A binder for this site must cover exposed hydrophobic side chains on a largely helical surface while satisfying the charged groups scattered among them. The target is an LpdD-like chaperone-like domain-containing protein from Paenibacillus sp. CAA11, and the binder is an antibody Fv.

Target: MSRFEDLKLEVHQVGQDMLFLLTGGKSHIGAATTAYLTDGVVHVHTSSVPGHKEYTLTAELARKAASALGTTVTVIMGIHYDHLGMDDIEEIAWRTAELMNGYLMN

Starting design: VH: QVQLVQSGAEVKKPGASVKVSCKASGYTYRIYNVHWVRQAPGQRLEWMGWIKKFDDKIKYSQKFQGRVTITRDTSASTAYMELSSLRSEDTAVYYCAGESVTYAALNAMDYWGQGTLVTVSS VL: DIQMTQSPSTLSASVGDRVTITCRASQSIKKFLAWYQQKPGKAPKLLIYDANFLQSGVPSRFSGSGSGTEFTLTISSLQPDDFATYYCQQSLQSTPTFGQGTKVEIK

Co-folded model of the target and the binder:
Amino acid sequence: MSRFEDLKLEVHQVGQDMLFLLTGGKSHIGAATTAYLTDGVVHVHTSSVPGHKEYTLTAELARKAASALGTTVTVIMGIHYDHLGMDDIEEIAWRTAELMNGYLMN
Amino acid sequence: QVQLVQSGAEVKKPGASVKVSCKASGYTYRIYNVHWVRQAPGQRLEWMGWIKKFDDKIKYSQKFQGRVTITRDTSASTAYMELSSLRSEDTAVYYCAGESVTYAALNAMDYWGQGTLVTVSS
Amino acid sequence: DIQMTQSPSTLSASVGDRVTITCRASQSIKKFLAWYQQKPGKAPKLLIYDANFLQSGVPSRFSGSGSGTEFTLTISSLQPDDFATYYCQQSLQSTPTFGQGTKVEIK
Repeated sequence: MSRFEDLKLEVHQVGQDMLFLLTGGKSHIGAATTAYLTDGVVHVHTSSVPGHKEYTLTAELARKAASALGTTVTVIMGIHYDHLGMDDIEEIAWRTAELMNGYLMN
Repeated sequence: QVQLVQSGAEVKKPGASVKVSCKASGYTYRIYNVHWVRQAPGQRLEWMGWIKKFDDKIKYSQKFQGRVTITRDTSASTAYMELSSLRSEDTAVYYCAGESVTYAALNAMDYWGQGTLVTVSS
Repeated sequence: DIQMTQSPSTLSASVGDRVTITCRASQSIKKFLAWYQQKPGKAPKLLIYDANFLQSGVPSRFSGSGSGTEFTLTISSLQPDDFATYYCQQSLQSTPTFGQGTKVEIK
């Protein structure tokens, strides 16, 4: 059993565009990335709280979601757990990617 | 950085089993899913199955269901593939391939072992 | 299973040529397609994932495009190192399948 089983994805439509909220643990927004397409090229813009590393995850997930859906996407990540080791950080990254990809592949 | 090292080549008789190992090494253990893929001489790549790192789920190709067993020893950073009831058409190079976290590349294989030749002959 | 069909099976080209390889899926795979390069006696190498994302360390002369059922790998200016066999792979399903390969040979 993983301590990260409370990680979850919420999906909201904004017209044709999508908002994705990834949360877990003691949720506190650490980063948000908006991705959009111009002439088939994906562009991203990230806002992050200083000291938070979610900006790497939100950027990658938003880029993939925008490319797959062909729309503007915002991914927000608010994930906080105490006493994380490197393996824990990698598991969180993997589980959030699986949640997003599960939605996109369905 | 991350390398997958497989066990050496094997020669087997029809009806036998073979077990191939795949050890991950490197500074970062980024291999989260391990796939097994084979390639018979002159043939396309053929997916056999995978095992996930974090939930121990296993999936087998329908073609190999019942003959293939995939396992993992996490303490040794090693995955194994065992193929039973070998036939001559199982002669192939067997690869392990890692699906790493570039967060968005699920089901794509970005690390590959060197391959293990399994020859099945009488 | 989703069937992946590549064309052509073999392609003869010269250094500097623009090379295009096509991959067709038997049903929509959205953008979930990977391209691999394989040289004789070597393991495959991932070039492109999710149809058009270039894997780290892959030269920019490689590009991918397409969605749905039709996909293209393009090499903008063929180099000596690019003579190899190329495979597409659908990555939509947890049961991936590969195309039969396209061998790019020196003319």

All structures and effects here come from computed models of the interface, not from measurement. Numbering is sequential along each chain. Binder residues are marked heavy or light, and the others belong to the target. Each mutant is compared with the incumbent, the best design so far.

## Mutant 1

Light Lys30 hydrogen-bonds to the backbone of Leu104 and Asn106, and light Phe53 rests on Arg63 and Ser67. Heavy Thr102 and Asn107 graze Glu60 and Met105, respectively. What follows from heavy p.Thr102Tyr + p.Asn107Leu and light p.Lys30Tyr + p.Phe53Tyr?

Prediction: The set is predicted to be strongly deleterious, with no reliable pose. Losing the lysine's backbone bonds may contribute.

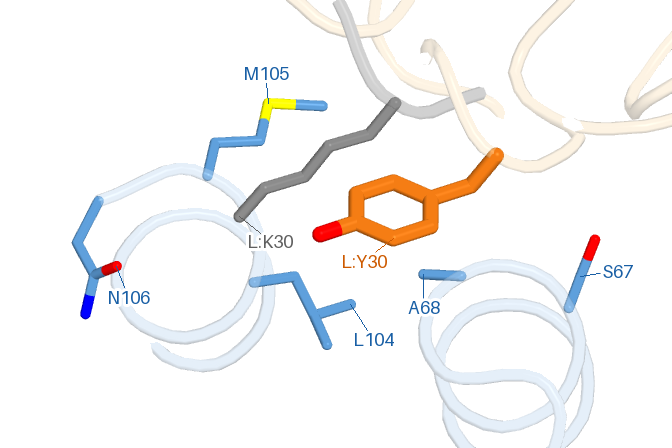
Light p.Lys30Tyr near Leu104, Met105 and Asn106, with the old side chain gray, the new orange and target residues blue. The close-ups each come from a single predicted structure, whose polar contacts are dashed; the description keeps to bonds found in a majority of the models.

## Mutant 2

Heavy Lys52 pairs with Glu98, heavy Ala104 bonds through its backbone to Lys64, light Phe53 covers Arg63 and Ser67, and light Leu92 meets Met105. How does heavy p.Lys52His + p.Ala104Glu with light p.Phe53Tyr + p.Leu92Val fare?

Prediction: A deleterious effect is expected, and placement is uncertain. The new glutamate may sit uncomfortably close to Glu60.

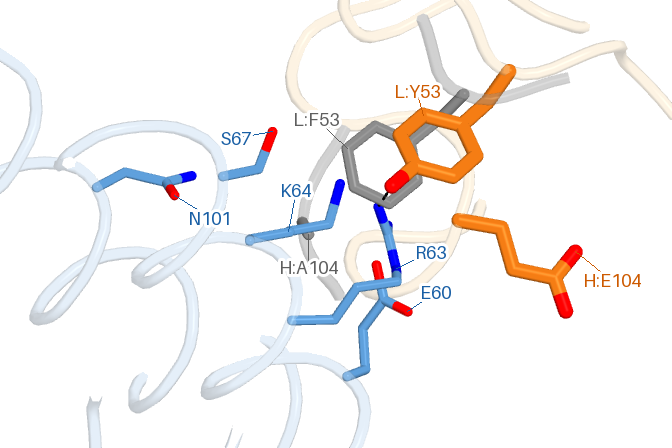
Light p.Phe53Tyr and heavy p.Ala104Glu with Glu60, Arg63 and Lys64.

## Mutant 3

Heavy Tyr103 lies against Leu57, Glu60 and Ala93, and light Lys31 brushes Ser67. Salt bridges join heavy Lys52 to Glu98 and light Asp50 to Lys64. What about heavy p.Lys52Ser + p.Tyr103Thr with light p.Lys31Leu + p.Asp50Glu?

Prediction: This is predicted to be severely deleterious. No dependable complex emerges, perhaps because both bridges and a hydrophobic contact are disturbed together.

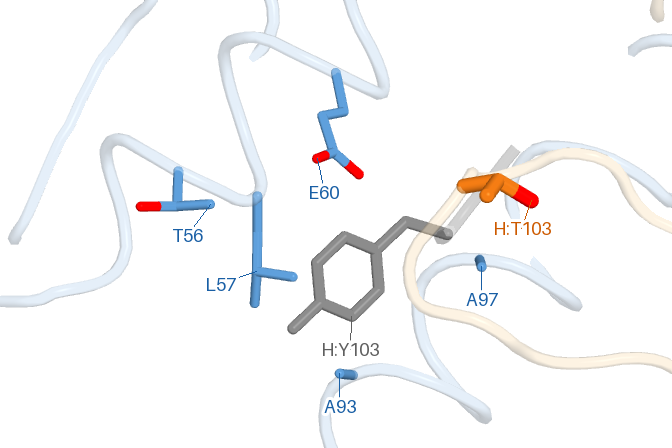
Heavy p.Tyr103Thr laid onto the incumbent's pose, near Leu57, Glu60 and Ala93.

## Mutant 4

Light Phe32 spans Lys64, Leu104 and Met105, which heavy Asn107 also skims. Heavy Lys52 and Tyr103 retain their partners. What does heavy p.Lys52Tyr + p.Tyr103Asn + p.Asn107Phe with light p.Phe32Val do?

Prediction: The combination scores as strongly deleterious, without a credible pose. Valine may be too short to replace the light-chain ring.

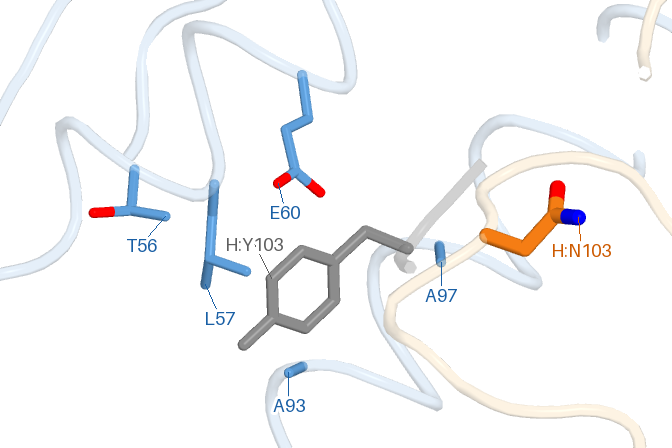
Heavy p.Tyr103Asn overlaid on the incumbent's pose, beside Leu57, Glu60 and Ala93.

## Mutant 5

Heavy Phe54 packs against Glu91 and Trp94, while heavy Lys53 has no lasting partner. Light Asp50 holds Lys64, and light Asn52 grazes Ser67. What comes of heavy p.Lys53Arg + p.Phe54Tyr with light p.Asp50Glu + p.Asn52Trp?

Prediction: It is predicted to be deleterious. The pose is unresolved, so contacts cannot explain why.

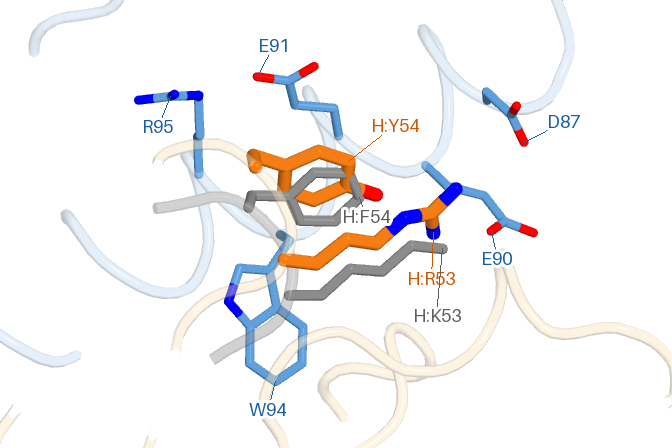
Heavy p.Phe54Tyr + p.Lys53Arg with Asp87, Glu91 and Trp94.

## Mutant 6

Heavy Val101 sits on Ala93. Heavy Tyr29 only skims Glu90, as light Asn52 does Ser67, and light Gln93 makes no steady contact. How does heavy p.Tyr29Phe + p.Val101Ala with light p.Asn52Val + p.Gln93Ser compare?

Prediction: The set is predicted to be strongly beneficial and becomes the incumbent. Heavy Phe29 packs against Met86 and Glu90, heavy Ala101 grazes Glu90, and heavy Tyr32 gains a hydrogen bond to Glu90's backbone. The light-chain mutations add no contacts. Shedding a hydroxyl and some bulk may let the heavy loops settle closer, though no mutation is isolated.

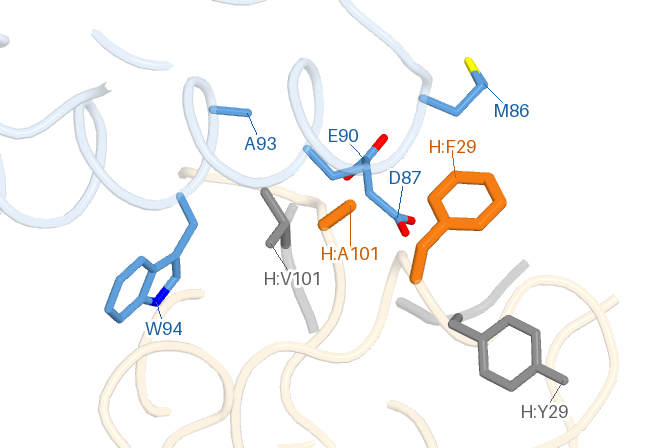
Heavy p.Tyr29Phe + p.Val101Ala with Met86, Glu90 and Ala93.

## Mutant 7

Heavy Tyr32 bonds to Glu90 and leans on Trp94, and heavy Lys52 now contacts Trp94 as well as Glu98. Heavy Thr102 brushes Glu60, and light Leu92 meets Met105. What results from heavy p.Tyr32Ser + p.Lys52Arg + p.Thr102Ser with light p.Leu92Phe?

Prediction: A beneficial effect is predicted, and all these mutations carry forward. Heavy Ser32 keeps Trp94 but loses Glu90, heavy Arg52 preserves both partners, and heavy Ser102 is out of contact. Light Phe92 stays on Met105, and light Asp50 now also packs against Lys64. Broader, flat side chains may cover tryptophan and methionine better, but the contacts alone do not explain the gain.

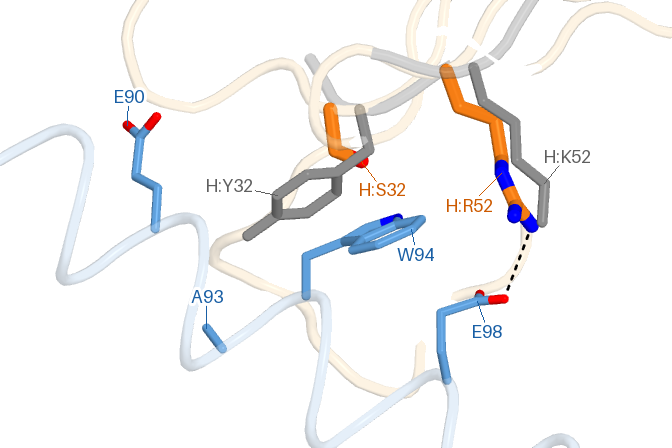
Heavy p.Tyr32Ser + p.Lys52Arg with Glu90, Trp94 and Glu98.

## Mutant 8

Heavy Phe29 covers Met86 and Glu90, and heavy Asn107 is free. Light Lys31 engages Ser67 and Ala68, while light Phe32 spans Lys64, Leu104 and Met105. What is the effect of heavy p.Phe29His + p.Asn107Tyr with light p.Lys31Arg + p.Phe32Arg?

Prediction: They are predicted to be highly deleterious, leaving no trustworthy pose. Arginine at light 32 plausibly brings unwelcome charge beside Lys64.

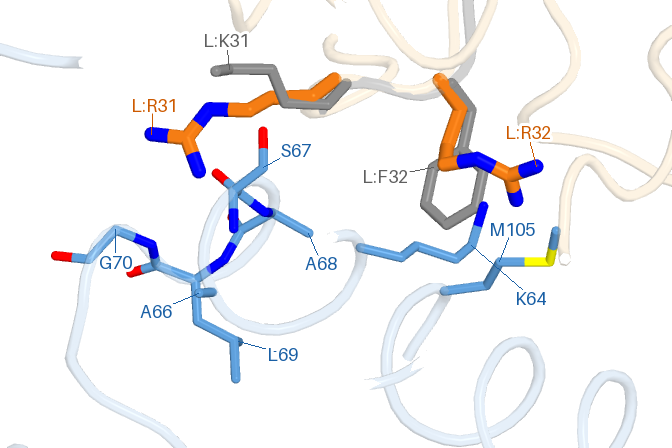
Light p.Phe32Arg + p.Lys31Arg superposed on the incumbent's pose, near Lys64, Ser67 and Met105.

## Mutant 9

Heavy Phe29 and Ala101 both press on Glu90, the former also on Met86. Heavy Ala105 grazes Lys64, and heavy Asn107 lacks a partner. How does heavy p.Phe29Ile + p.Ala101Trp + p.Ala105Ser + p.Asn107Pro perform?

Prediction: The expected effect is strongly deleterious, and the binder cannot be placed reliably. Tryptophan may crowd the helix, or proline may distort the loop.

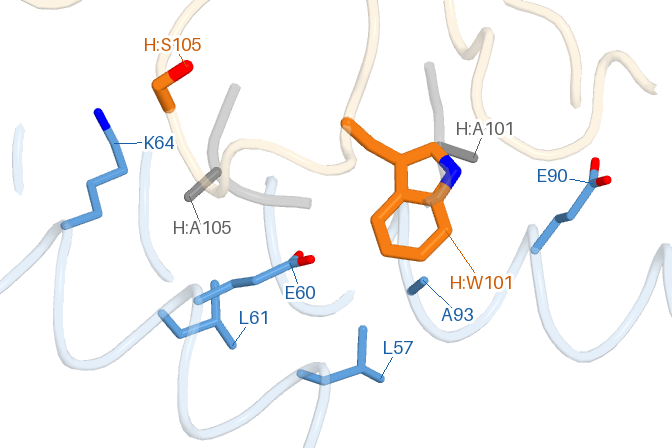
Heavy p.Ala101Trp + p.Ala105Ser with Lys64, Glu90 and Ala93.

## Mutant 10

Heavy Arg30 bonds through its backbone to Glu90, and heavy Phe54 covers Glu90, Glu91 and Trp94. Light Tyr49 skims Glu60 and Arg63, and light Phe92 meets Met105. What about heavy p.Arg30Ser + p.Phe54Ile with light p.Tyr49Phe + p.Phe92Tyr?

Prediction: This mutant is predicted to be markedly deleterious, with no settled pose. Branched isoleucine may fit Trp94 less well than a flat ring.

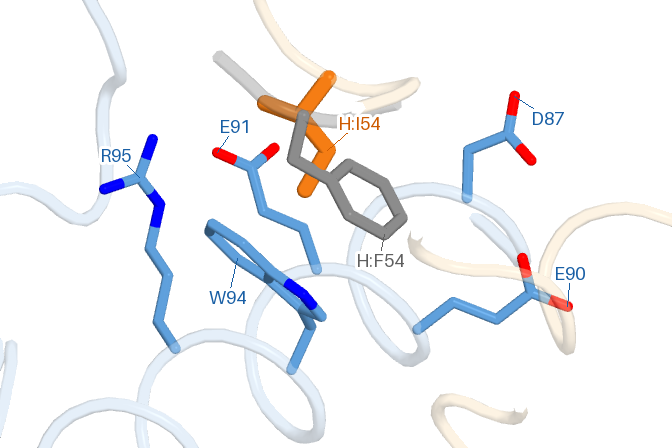
Heavy p.Phe54Ile laid onto the incumbent's pose, beside Glu90, Glu91 and Trp94.

## Mutant 11

Heavy Ala104 lightly touches Leu61, Ala97 and Asn101. Heavy Phe54 covers Trp94, light Phe32 covers Leu104 and Met105, and light Asp50 holds Lys64. What follows from heavy p.Phe54Arg + p.Ala104Gly with light p.Phe32Trp + p.Asp50Glu?

Prediction: Together they are predicted to be strongly deleterious, and docking is ambiguous. Every mutant with light Glu50 has lost, hinting that the bridge prefers aspartate's length, although other mutations always accompany it.

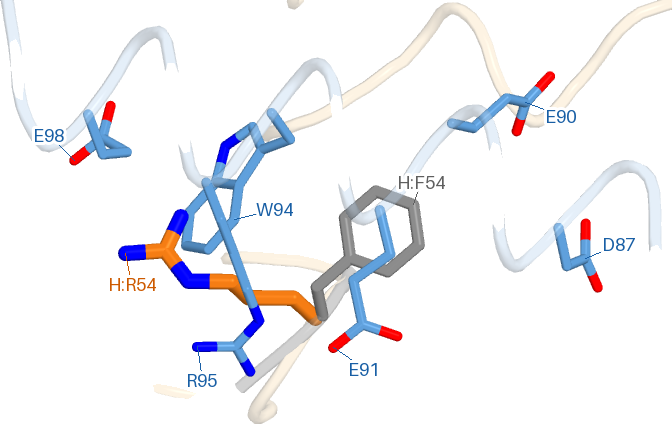
Heavy p.Phe54Arg overlaid on the incumbent's pose, near Glu91, Trp94 and Arg95.

## Mutant 12

Heavy Tyr103 now has no steady contact, nor do heavy Ala108 and light Pro96. Heavy Ala104 still skims Leu61, Ala97 and Asn101. How does heavy p.Tyr103Asn + p.Ala104Met + p.Ala108Thr with light p.Pro96Leu fare?

Prediction: The set is predicted to be beneficial and replaces the incumbent. Heavy Met104 packs against Leu57, Glu60, Leu61, Ala93 and Ala97, with a backbone bond to Lys64. Heavy Asn103 grazes Glu60, and the other two remain out of contact. Heavy Ser32 and Glu99 gain hydrogen bonds to Glu90 and Trp94, respectively, while salt bridges to Glu90 and Glu98 disappear.

Flexible methionine probably helps by filling the patch heavy Tyr103 originally covered. That could explain why heavy Asn103, also present in mutant 4, is tolerated here.

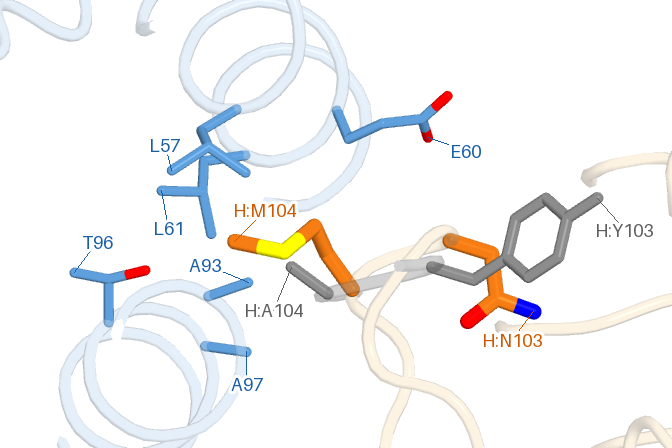
Heavy p.Ala104Met + p.Tyr103Asn with Leu57, Leu61, Ala93 and Ala97.

## Mutant 13

Heavy Phe29 rests on Met86 and Asp87, while heavy Ile31 and Asn103 graze Glu90 and Glu60, respectively. Light Phe53 covers Val42, Arg63 and Ser67. What does heavy p.Phe29Ser + p.Ile31Val + p.Asn103Val with light p.Phe53Leu do?

Prediction: A strongly deleterious effect is predicted, and the pose shifts. Heavy Val103 reaches Leu57, Glu60, Leu61 and Ala97, but heavy Ser29 only skims the target, and heavy Val31 and light Leu53 disengage. Heavy Ser32 loses Glu90 and Trp94. New central packing apparently cannot repay the loss of both outer rings.

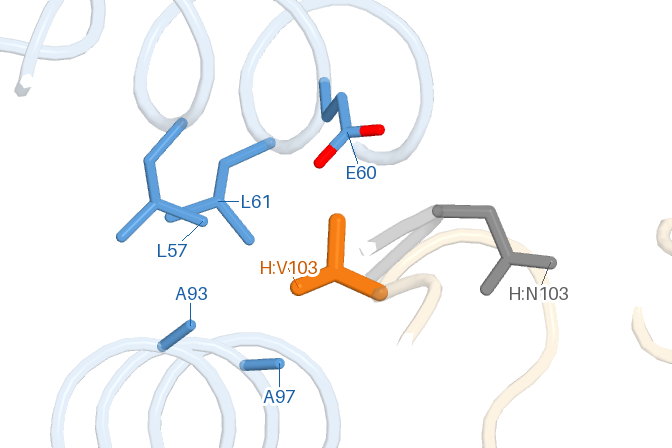
Heavy p.Asn103Val with Leu57, Glu60, Leu61 and Ala97.

## Mutant 14

Heavy Arg52 and Phe54 both lean on Trp94. Light Phe32 covers Asn101, Leu104 and Met105, and light Tyr49 bonds to Glu60. What comes of heavy p.Arg52Lys + p.Phe54Leu with light p.Phe32Leu + p.Tyr49Leu?

Prediction: This is predicted to be severely deleterious, with no convincing pose. Leucine keeps hydrophobicity but presumably cannot supply a ring's shape or tyrosine's hydrogen bond.

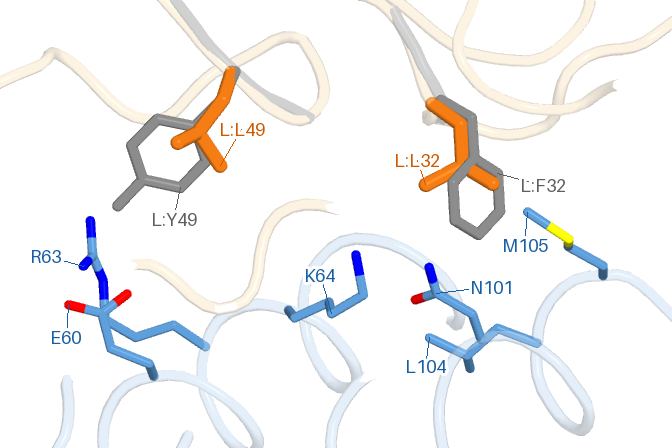
Light p.Phe32Leu + p.Tyr49Leu superposed on the incumbent's pose, near Glu60, Leu104 and Met105.

## Mutant 15

Heavy Phe54, Ala101 and Leu106 surround Trp94, with heavy Ala101 also bonding through its backbone to Glu90. Light Tyr49 bonds to Glu60. What results from heavy p.Phe54Gly + p.Ala101Arg + p.Leu106Ile with light p.Tyr49Phe?

Prediction: The computed effect is strongly deleterious. Heavy Gly54 and light Phe49 lose contact, heavy Arg101 retains only Trp94, and heavy Ile106 moves to Asn101 and Met105. Heavy Tyr27 picks up Met86, Asp87 and Glu90, but this seems not to compensate for loosening the grip on Trp94.

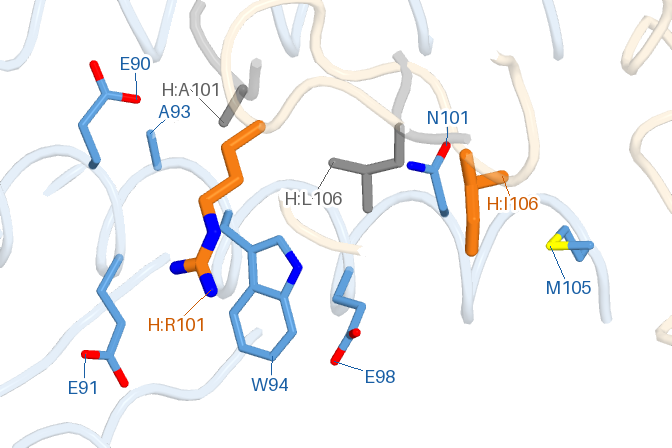
Heavy p.Leu106Ile + p.Ala101Arg with Trp94, Asn101 and Met105.

## Mutant 16

Heavy Met104 fills the patch around Leu57 and Leu61, and heavy Asn103 brushes Glu60. Light Phe53 covers Val42, Arg63 and Ser67, and light Phe92 meets Met105. How does heavy p.Asn103Asp + p.Met104Tyr with light p.Phe53Leu + p.Phe92Val compare?

Prediction: It is predicted to be highly deleterious, and no reliable pose forms. Aspartate may repel Glu60, and rigid tyrosine may not fit where methionine bends.

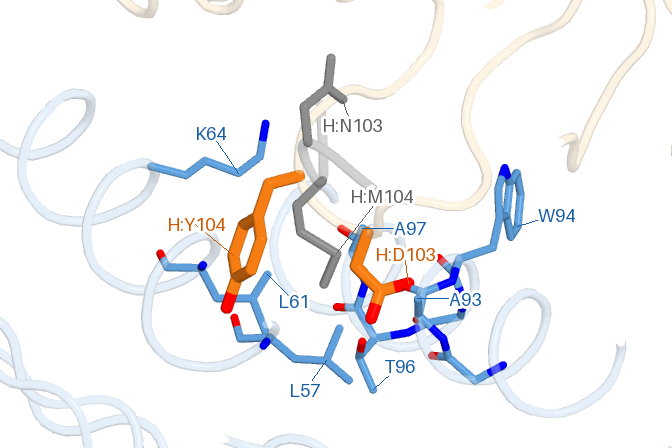
Heavy p.Met104Tyr + p.Asn103Asp laid onto the incumbent's pose, near Leu57, Leu61 and Ala97.

## What the target wants

The best design is mutant 12, which also carries the mutations of mutants 6 and 7. It is predicted to be far better than the start, with a confidently modelled interface.

Final design: VH: QVQLVQSGAEVKKPGASVKVSCKASGYTFRISNVHWVRQAPGQRLEWMGWIRKFDDKIKYSQKFQGRVTITRDTSASTAYMELSSLRSEDTAVYYCAGESASNMALNTMDYWGQGTLVTVSS VL: DIQMTQSPSTLSASVGDRVTITCRASQSIKKFLAWYQQKPGKAPKLLIYDAVFLQSGVPSRFSGSGSGTEFTLTISSLQPDDFATYYCQQSFSSTLTFGQGTKVEIK

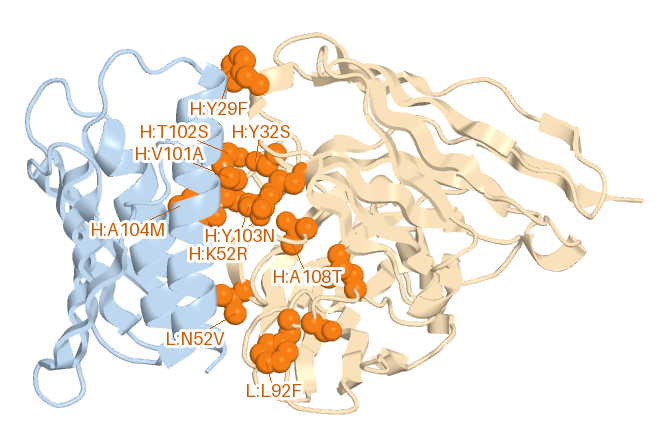
The final complex, with the target pale blue, the binder pale orange and side chains that differ from the start as orange spheres.

The predictions favor a flexible hydrophobic side chain, methionine, at heavy 104 against Leu57, Leu61, Ala93 and Ala97. Around Trp94 they favor heavy Phe54, Arg52 and Leu106, with small residues at heavy 32 and 101. Phenylalanine suits heavy 29 against Met86, light 32 and 92 against Met105, and light 53 against Val42 and Arg63.

The favored polar pairs are light Asp50 with Lys64, light Tyr49 with Glu60, light Lys31 with Ser67, light Lys30 with the target's C-terminal backbone, and heavy Lys53 with Asp87.

The predictions discourage replacing heavy Phe54 or light Phe32, lengthening light Asp50, adding bulk at heavy 101, changing heavy Asn107, and placing acids near Glu60. Because mutations always come in groups, each preference remains an inference.